Nanobody substitutions against a Chitinophagia DUF302 protein

The target is a DUF302 domain-containing protein from Chitinophagia: MKVEKTILPPAVLVSLYKDSLVLAEKEIKPVKIAENKLPGREKETISEASEMASPIKYLGDHHKKILVVVNDPASVYLNETDFILLTSILNACRLTIADIALINVGNQKASLHEMLTKLPSLLVIAFDLDSKALKIKLPTTLYKTTPLGETNLLFSAALSSMQGSSTDAKKEKGKLWSVLKQIFQL

The starting binder is a nanobody, numbered sequentially along its chain: EVQLVESGGGLVQAGGSLRLSCAASGFTVSRNNMYWYRQAPGKEREWVAAIDTDGNTFYADSVKGRFTISRDNSKNTVYLQMNSLKPEDTAVYYCNVHIPGDDGFGKAYWGQGTQVTVSS

Structure prediction before any mutation:
């Protein structure tokens, strides 16, 4: 009994999922990567590794080419309550932490251009950040995807504004959920 | 009713191993992403490991290469094999699942936790 396995006929997968599948061409390049991921940390990691090792820290594996950007100066990646909510959001989209790269710009300096250069992405979700914070010249409109090249940008209110069971928190969750359903065709 | 019950914690010397279990009821582990978190004294809970519905596993940097998450669908149970334990791994370990709810993002469910203490 596998009704869930047939819910997405090819004709309805015309947006992000198809773009993500197109990225399969990267398989052509990584075959020689073995020597780069090797324990090169022992030898040349001194100065060369600092340049080869990106200064941009992130959590997750970026499997679906989704970038999640937050601003939490007091945390390595994100505080506990917001991280738990983020995980719920991802699960609702049928994603896990492995599908994204979570970047906290509150404790490191990185423009959106720098982040996208290291982590080419199809979707960027920015929580409690505007275009100035990301150093881009696009209007900041919450809960509306805005194209930037091959990437779609989504600006959202803070995760903290969605915490709890207040009417305001539920309304904010609803705004985000509505646009995410559209993006992921849920 | 959704329930998660962790077990297998205890006292172990640095370099040792423990295997934690999370018995689940009220939902099917193979149809949900399952998570392990831990909370050291005086600190916030932090994510440790995840296993998705396809069986892919993911780990926080601090435990990569030492911890392994797995599941046994016939027992509706998730495991955390912890090897090469360090005093910094001392924490209460929690099993977690997010089940869909009325607000679209669902609800997080937690077990009671199991204490892991790593002595030097």
């Amino acid at each position: 009994m596998k009704v869930e396995k047939t819910i997405l006929p090819p004709a309805v997968l015309v947006s992000l999922y198809k773009d993500s599948l197109v990225l399969a061409e990267k398989e052509i390049k990584p075959v020689k990567i073995a020597e780069n991921k090797l324990p090169g940390r022992e030898k040349e990691t001194i100065s060369e590794a600092s340049e080869m090792a990106s200064p941009i820290k992130y959590l997750g594996d970026h499997h679906k080419k989704i970038l999640v950007v937050v601003n939490d100066p007091a945390s390595v990646y994100l505080n506990e309550t917001d991280f738990i909510l983020l995980t719920s959001i991802l699960n609702a989209c049928r994603l896990t932490i492995a599908d994204i790269a979570l970047i906290n710009v509150g404790n490191q300096k990185a423009s959106l251009h720098e982040m996208l250069t290291k982590l080419p992405s199809l979707l960027v979700i920015a929580f409690d950040l505007d275009s100035k914070a990301l150093k881009i010249k696009l209007p900041t409109t919450l809960y509306k995807t805005t194209p930037l090249g091959e990437t779609n940008l989504l600006f959202s209110a803070a995760l903290s504004s969605m915490q709890g069971s207040s009417t305001d928190a539920k309304k904010e969750k609803g705004k985000l959920w509505s646009v995410l359903k559209q993006i992921f065709q849920l | 009713e959704v329930q998660l019950v962790e077990s297998g914690g205890g006292l172990v010397q640095a370099g040792g191993s423990l295997r934690l279990s999370c018995a689940a009821s009220g939902f099917t582990v193979s149809r949900n992403n399952m998570y392990w978190y831990r909370q050291a004294p005086g600190k916030e809970r932090e994510w440790v490991a995840a296993i998705d519905t396809d069986g892919n596993t993911f780990y926080a940097d601090s435990v990569k290469g030492r911890f392994t998450i797995s599941r046994d669908n016939s027992k509706n149970t998730v495991y955390l094999q912890m090897n090469s334990l360090k005093p910094e791994d001392t924490a209460v370990y929690y099993c977690n699942v997010h089940i869909p709810g009325d607000d679209g993002f669902g609800k997080a469910y937690w077990g009671q936790g199991t204490q892991v203490t790593v002595s030097s």

All structures and binding outcomes here are computed predictions, not measurements.

In the binder, F58 in CDR2 rests on target A98, and F105 in CDR3 lies against target I89, K173, L176 and W177. Is the F58R, F105N mutant predicted to bind more strongly or more weakly than the start? Much more weakly, and it has no reliable pose. Putting polar side chains in place of both rings probably costs hydrophobic contact, though their shares cannot be separated.

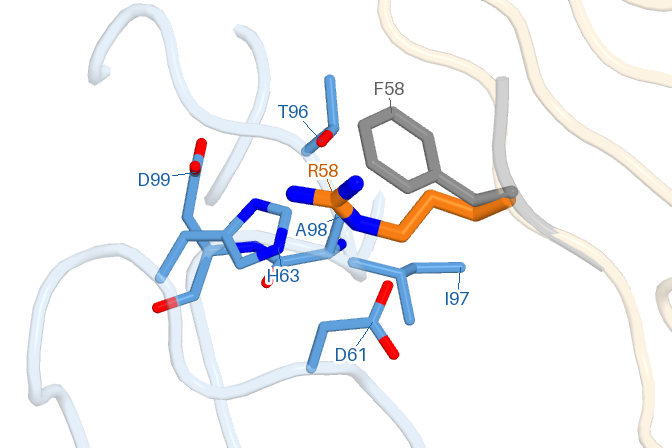
F58R overlaid on the earlier pose near target D61, I97 and A98, with the old side chain gray, the new one orange and target residues blue. Dashes in these pictures mark polar contacts in a single prediction; a bond that most other predictions lack is treated as absent in the text.

In CDR3, D102 has no stable contact, G104 grazes target A92 and W177, and A108 grazes target I84. What is the predicted effect of D102P, G104D and A108N on binding? Strongly negative. N108 meets target I84 and hydrogen-bonds to S88, but binder H98 loses its own bond to S88, and both it and binder Y35 leave target T87. Proline may constrain the loop unfavorably, but no substitution is isolated.

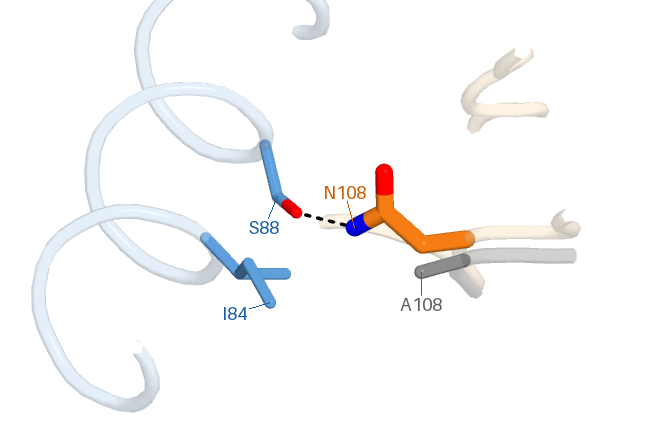
A108N beside target I84 and S88.

In CDR1, N33 and Y35 both hydrogen-bond to target N91, and they touch T96 and T87, respectively. Does predicted binding go down after N33T and Y35H? Yes, sharply, leaving no dependable pose. The shorter side chains, although polar, may fail to reach N91.

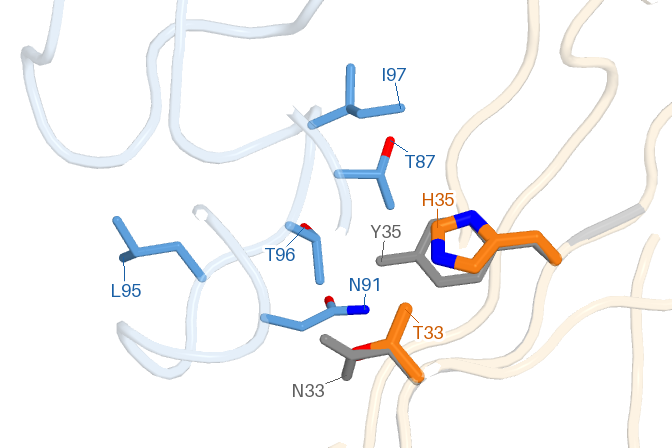
N33T and Y35H overlaid on the earlier pose near target T87, N91 and T96.

Binder G104 only brushes target A92 and W177. Is G104A tolerated without loss of predicted affinity? No, some is lost. The new methyl group rests on W177, and binder H98 gains a hydrogen bond to target T87, so the contacts do not explain the decline.

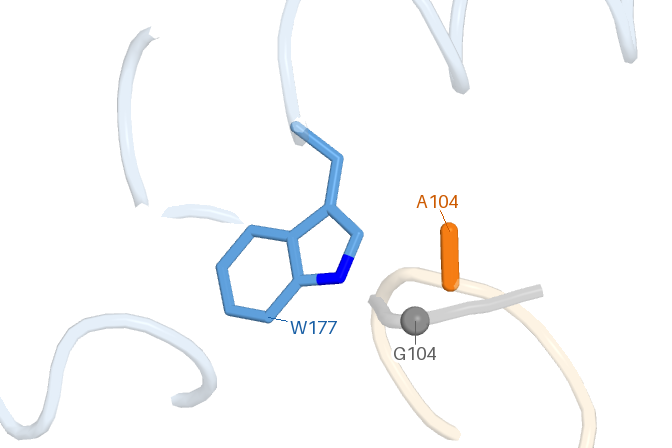
G104A beside target W177.

N33L and Y35F alter the binder's two CDR1 partners of target N91. Is this mutant a stronger or weaker binder in the model? Far weaker, with no trustworthy pose. Neither new side chain can hydrogen-bond, which probably leaves the amide of N91 unsatisfied.

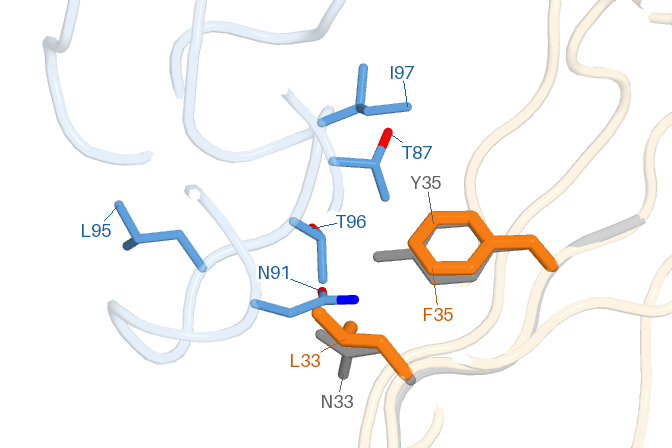
N33L and Y35F overlaid on the earlier pose near target T87, N91 and T96.

Binder F105 touches target I89, K173, L176 and W177. What does F105M do to predicted binding? It lowers it. Methionine keeps three of these partners but loses L176, suggesting that a flexible chain fills this hydrophobic site less well than a ring.

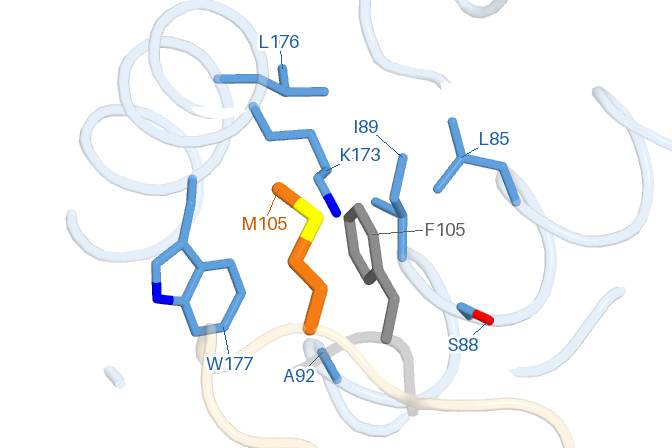
F105M among target I89, K173, L176 and W177.

Binder H98, in CDR3, lies along target I84, T87, S88 and N91 and hydrogen-bonds to S88. Does predicted binding fall when H98Q is combined with N33T, at the N91 contact, and F105L, at the W177 site? Yes, steeply, and no convincing pose emerges. Disturbing three contact points together may be too much, but the blame cannot be divided.

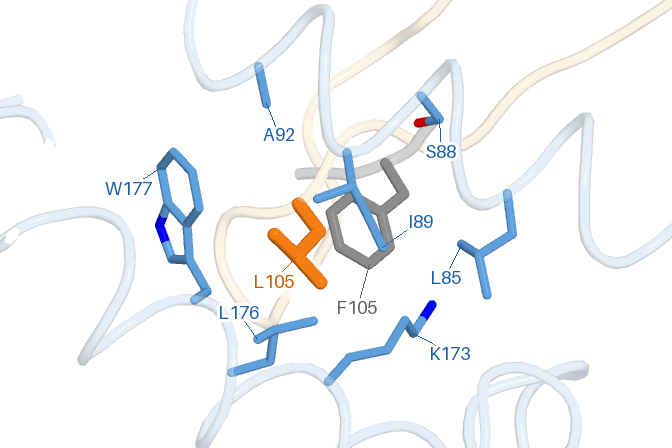
F105L near target I89, K173, L176 and W177.

Binder D103 forms a salt bridge with target K173, and G104 sits at the edge of target W177. Does predicted affinity survive D103Q with G104F? No, it drops greatly, and the pose is uncertain. Glutamine lacks the charge for the bridge, and phenylalanine may strain the loop, so either could be responsible.

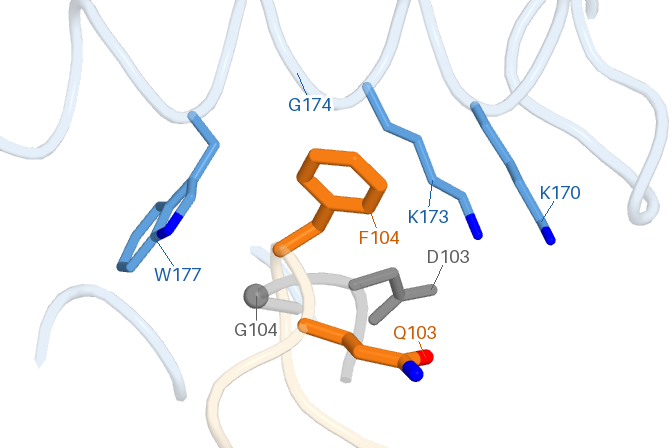
D103Q and G104F near target K170, K173 and W177.

The start is still the best design so far, with F58 on target A98, H98 along target I84, T87, S88 and N91, and G104 near target W177. Do F58N, H98N and G104D make a stronger or weaker predicted binder? Stronger, and all three are carried forward. The pose shifts, with N58 touching target I97 and A98 and hydrogen-bonding to target D61 and the A98 backbone. N98 touches only S88, and D104 skims W177. The binder's D103 loses its salt bridge, while its D61 gains one to target K57. The polar bonds at position 58 plausibly help, but the credit belongs to the set.

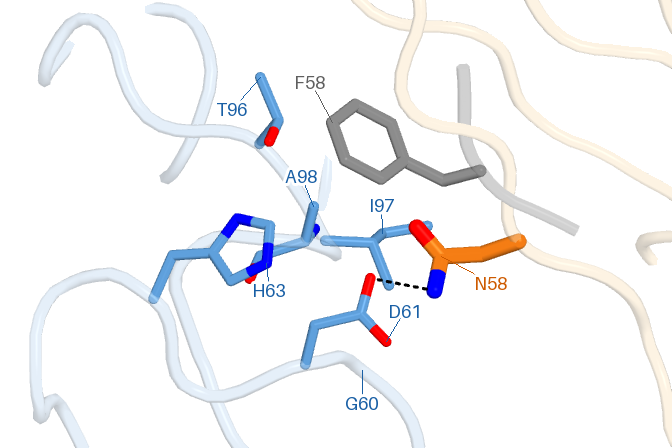
F58N near target D61, I97 and A98.

Now binder Y35 contacts target T87 and N91, N98 touches target S88, and F105 fills the site beside target W177. What is the computed effect of Y35T, N98F and F105Y on binding? Very negative, with no settled pose. Threonine is probably too short to reach N91, and the other two substitutions add bulk where space may be limited.

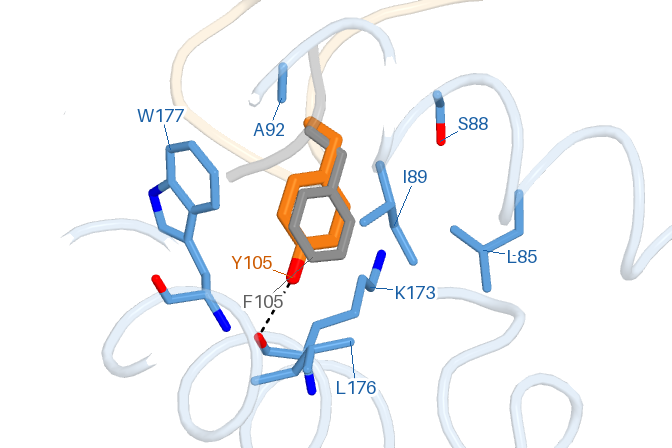
F105Y near target I89, K173, L176 and W177.

Binder N98 contacts just S88 on the target. Does predicted binding decline with N98F alone? Yes. The ring spreads over target I84, T87, S88 and N91, but binder Y35 loses its hydrogen bond to N91. A bulky nonpolar group seems to unsettle this polar patch, despite touching more of it.

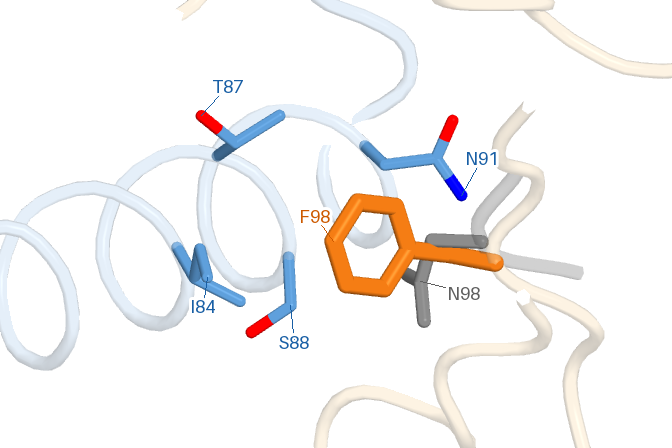
N98F against target I84, T87, S88 and N91.

Binder R31, in CDR1, has no stable contact, while N58 bonds to target D61 and the A98 backbone. Are R31E and N58T tolerated without loss of predicted affinity? Yes, it even improves, and both join the best design so far. T58 keeps the backbone bond and the contacts with I97 and A98, though not the bond to D61. Binder Y35 gains a hydrogen bond to target T96. Threonine's methyl and hydroxyl may suit this mixed surface, but E31, which has no steady partner, could contribute through charge.

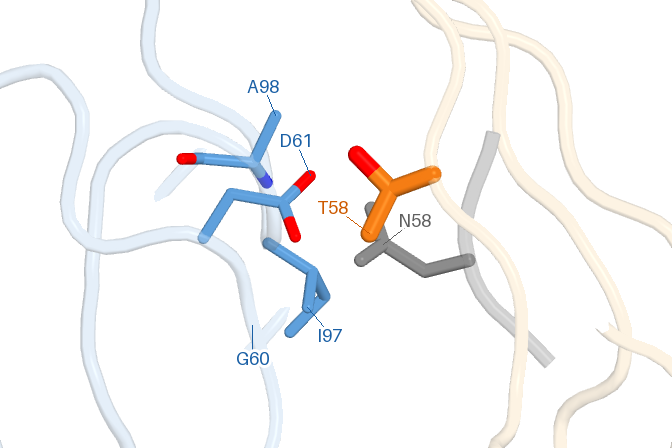
N58T near target D61, I97 and A98.

Binder Y35 now bonds to target N91 and T96, F105 occupies the W177 site, and A108 grazes target I84. Is the Y35E, F105S, A108I mutant stronger or weaker in predicted binding? Much weaker, without a credible pose. Losing two aromatic contacts at once is a likely cause, although isoleucine's role is unknown.

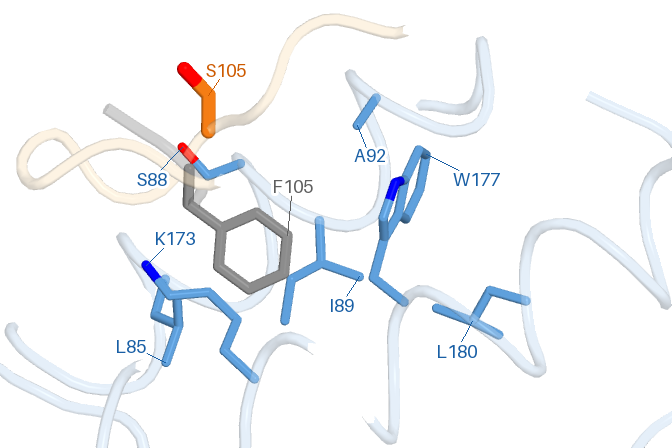
F105S near target I89, K173 and W177.

Binder F105 contacts target S88, I89, K173, L176 and W177. What is the predicted effect of F105V alone? Negative. Valine touches S88, I89, A92 and W177 but misses K173 and L176, and binder D104 comes off W177. Like methionine, it appears to fill the site incompletely.

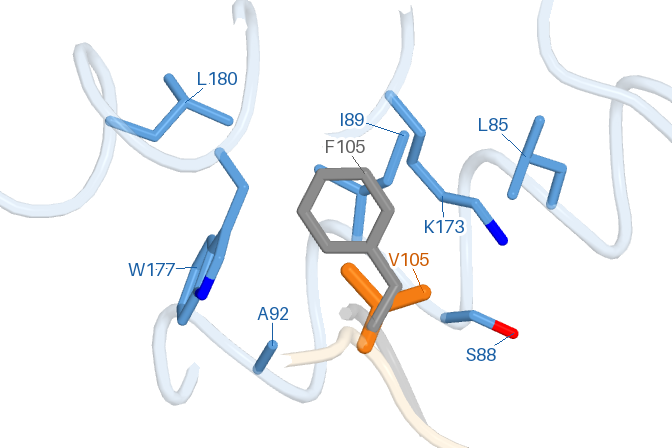
F105V among target S88, I89, A92, K173 and W177.

In CDR3, I99, D102 and K107 have no lasting contact with the target. Does predicted binding go down after I99V, D102G and K107R? No, it stays about level, and the substitutions are not kept. The new residues make no steady contacts either, which probably explains the tolerance.

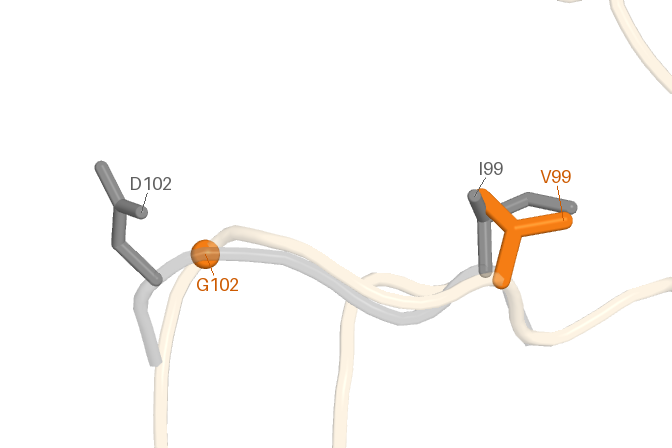
I99V and D102G, with no target residue close enough to draw.

Binder A108 makes only glancing contact with target I84. Is A108N tolerated without loss of predicted affinity? Yes, affinity rises, and this becomes the best design so far. N108 hydrogen-bonds to target S88, and binder K64 gains a salt bridge to target D61, although binder Y35 and T58 each lose a hydrogen bond. The amide probably helps by reaching a hydroxyl that alanine cannot bond to. The same substitution appeared in a much poorer mutant with D102P, so its companions and background evidently matter.

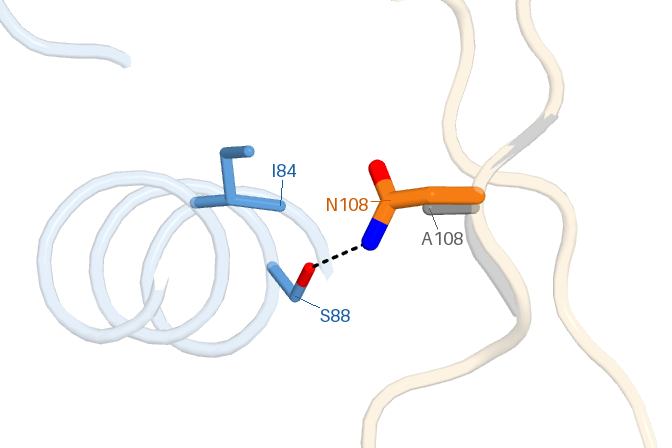
A108N next to target I84 and S88.

Binder D104 rests on target W177, and F105 touches target S88, I89, A92, K173, L176 and W177. Do D104Y and F105V give stronger or weaker predicted binding? Neither, it is about on par, and they are not adopted. V105 touches only target L85 and K173, while Y104 covers A92, K173 and W177 and bonds to the K173 backbone. Since F105V alone did harm earlier, tyrosine may be compensating for the missing ring.

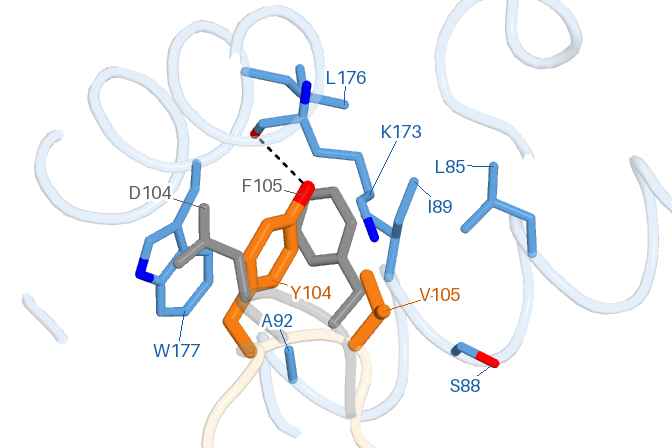
D104Y and F105V near target L85, A92, K173 and W177.

With the binder's D104 still on target W177 and its F105 in the adjoining site, what is the predicted effect of D104I and F105S? Roughly neutral, so the best design so far stands. I104 takes over target I89, K173 and W177, while S105 hydrogen-bonds to K173 and, through its backbone, to S88. Hydrophobic coverage again seems able to move to the neighboring position.

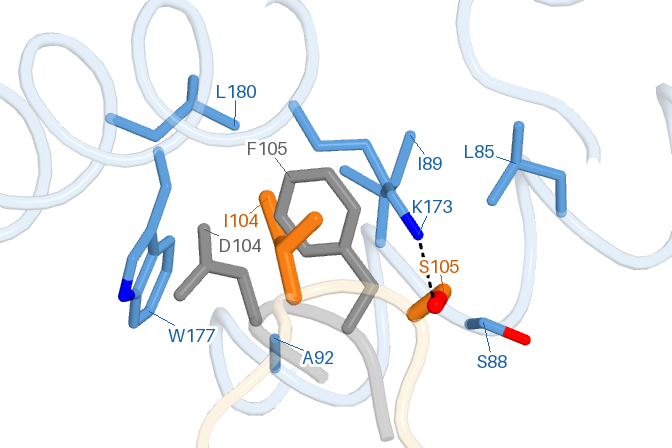
D104I and F105S near target S88, I89, K173 and W177.

The best design overall carries R31E, F58T, H98N, G104D and A108N. It is predicted to bind far better than the start, with a confidently modelled interface: EVQLVESGGGLVQAGGSLRLSCAASGFTVSENNMYWYRQAPGKEREWVAAIDTDGNTTYADSVKGRFTISRDNSKNTVYLQMNSLKPEDTAVYYCNVNIPGDDDFGKNYWGQGTQVTVSS

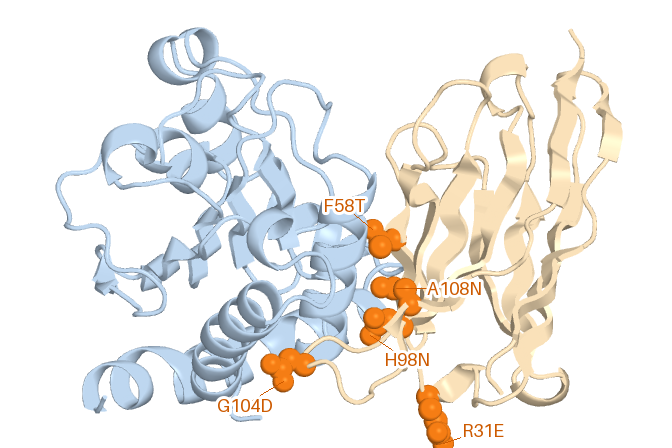
The final complex, with the target pale blue, the binder pale orange and the side chains that differ from the start as orange spheres.

The predictions favor a binder that covers the target's I89, L176 and W177 site with a large hydrophobic side chain. F105 does this well, and smaller replacements break even only alongside tyrosine or isoleucine at binder position 104. Binder D103 adds a salt bridge to the adjacent target K173.

Along the target's polar S88 and N91 patch, the models favor hydrogen-bonding partners: binder N33 and Y35 for N91, and N98 and N108 for S88. Beside target D61, I97 and A98, the favored designs have a small polar residue at binder position 58, with threonine in the best. The binder framework completes the interface, with Y37, W47 and W110 on the hydrophobic surface around target F83 and I84 and R45 paired with target E80, though these positions were never varied.

The predictions argue against phenylalanine at binder position 98, alanine at 104, and shrinking F105 without compensation. They also discourage replacing N33 or Y35, since every mutant that did so, always with other substitutions, fared far worse.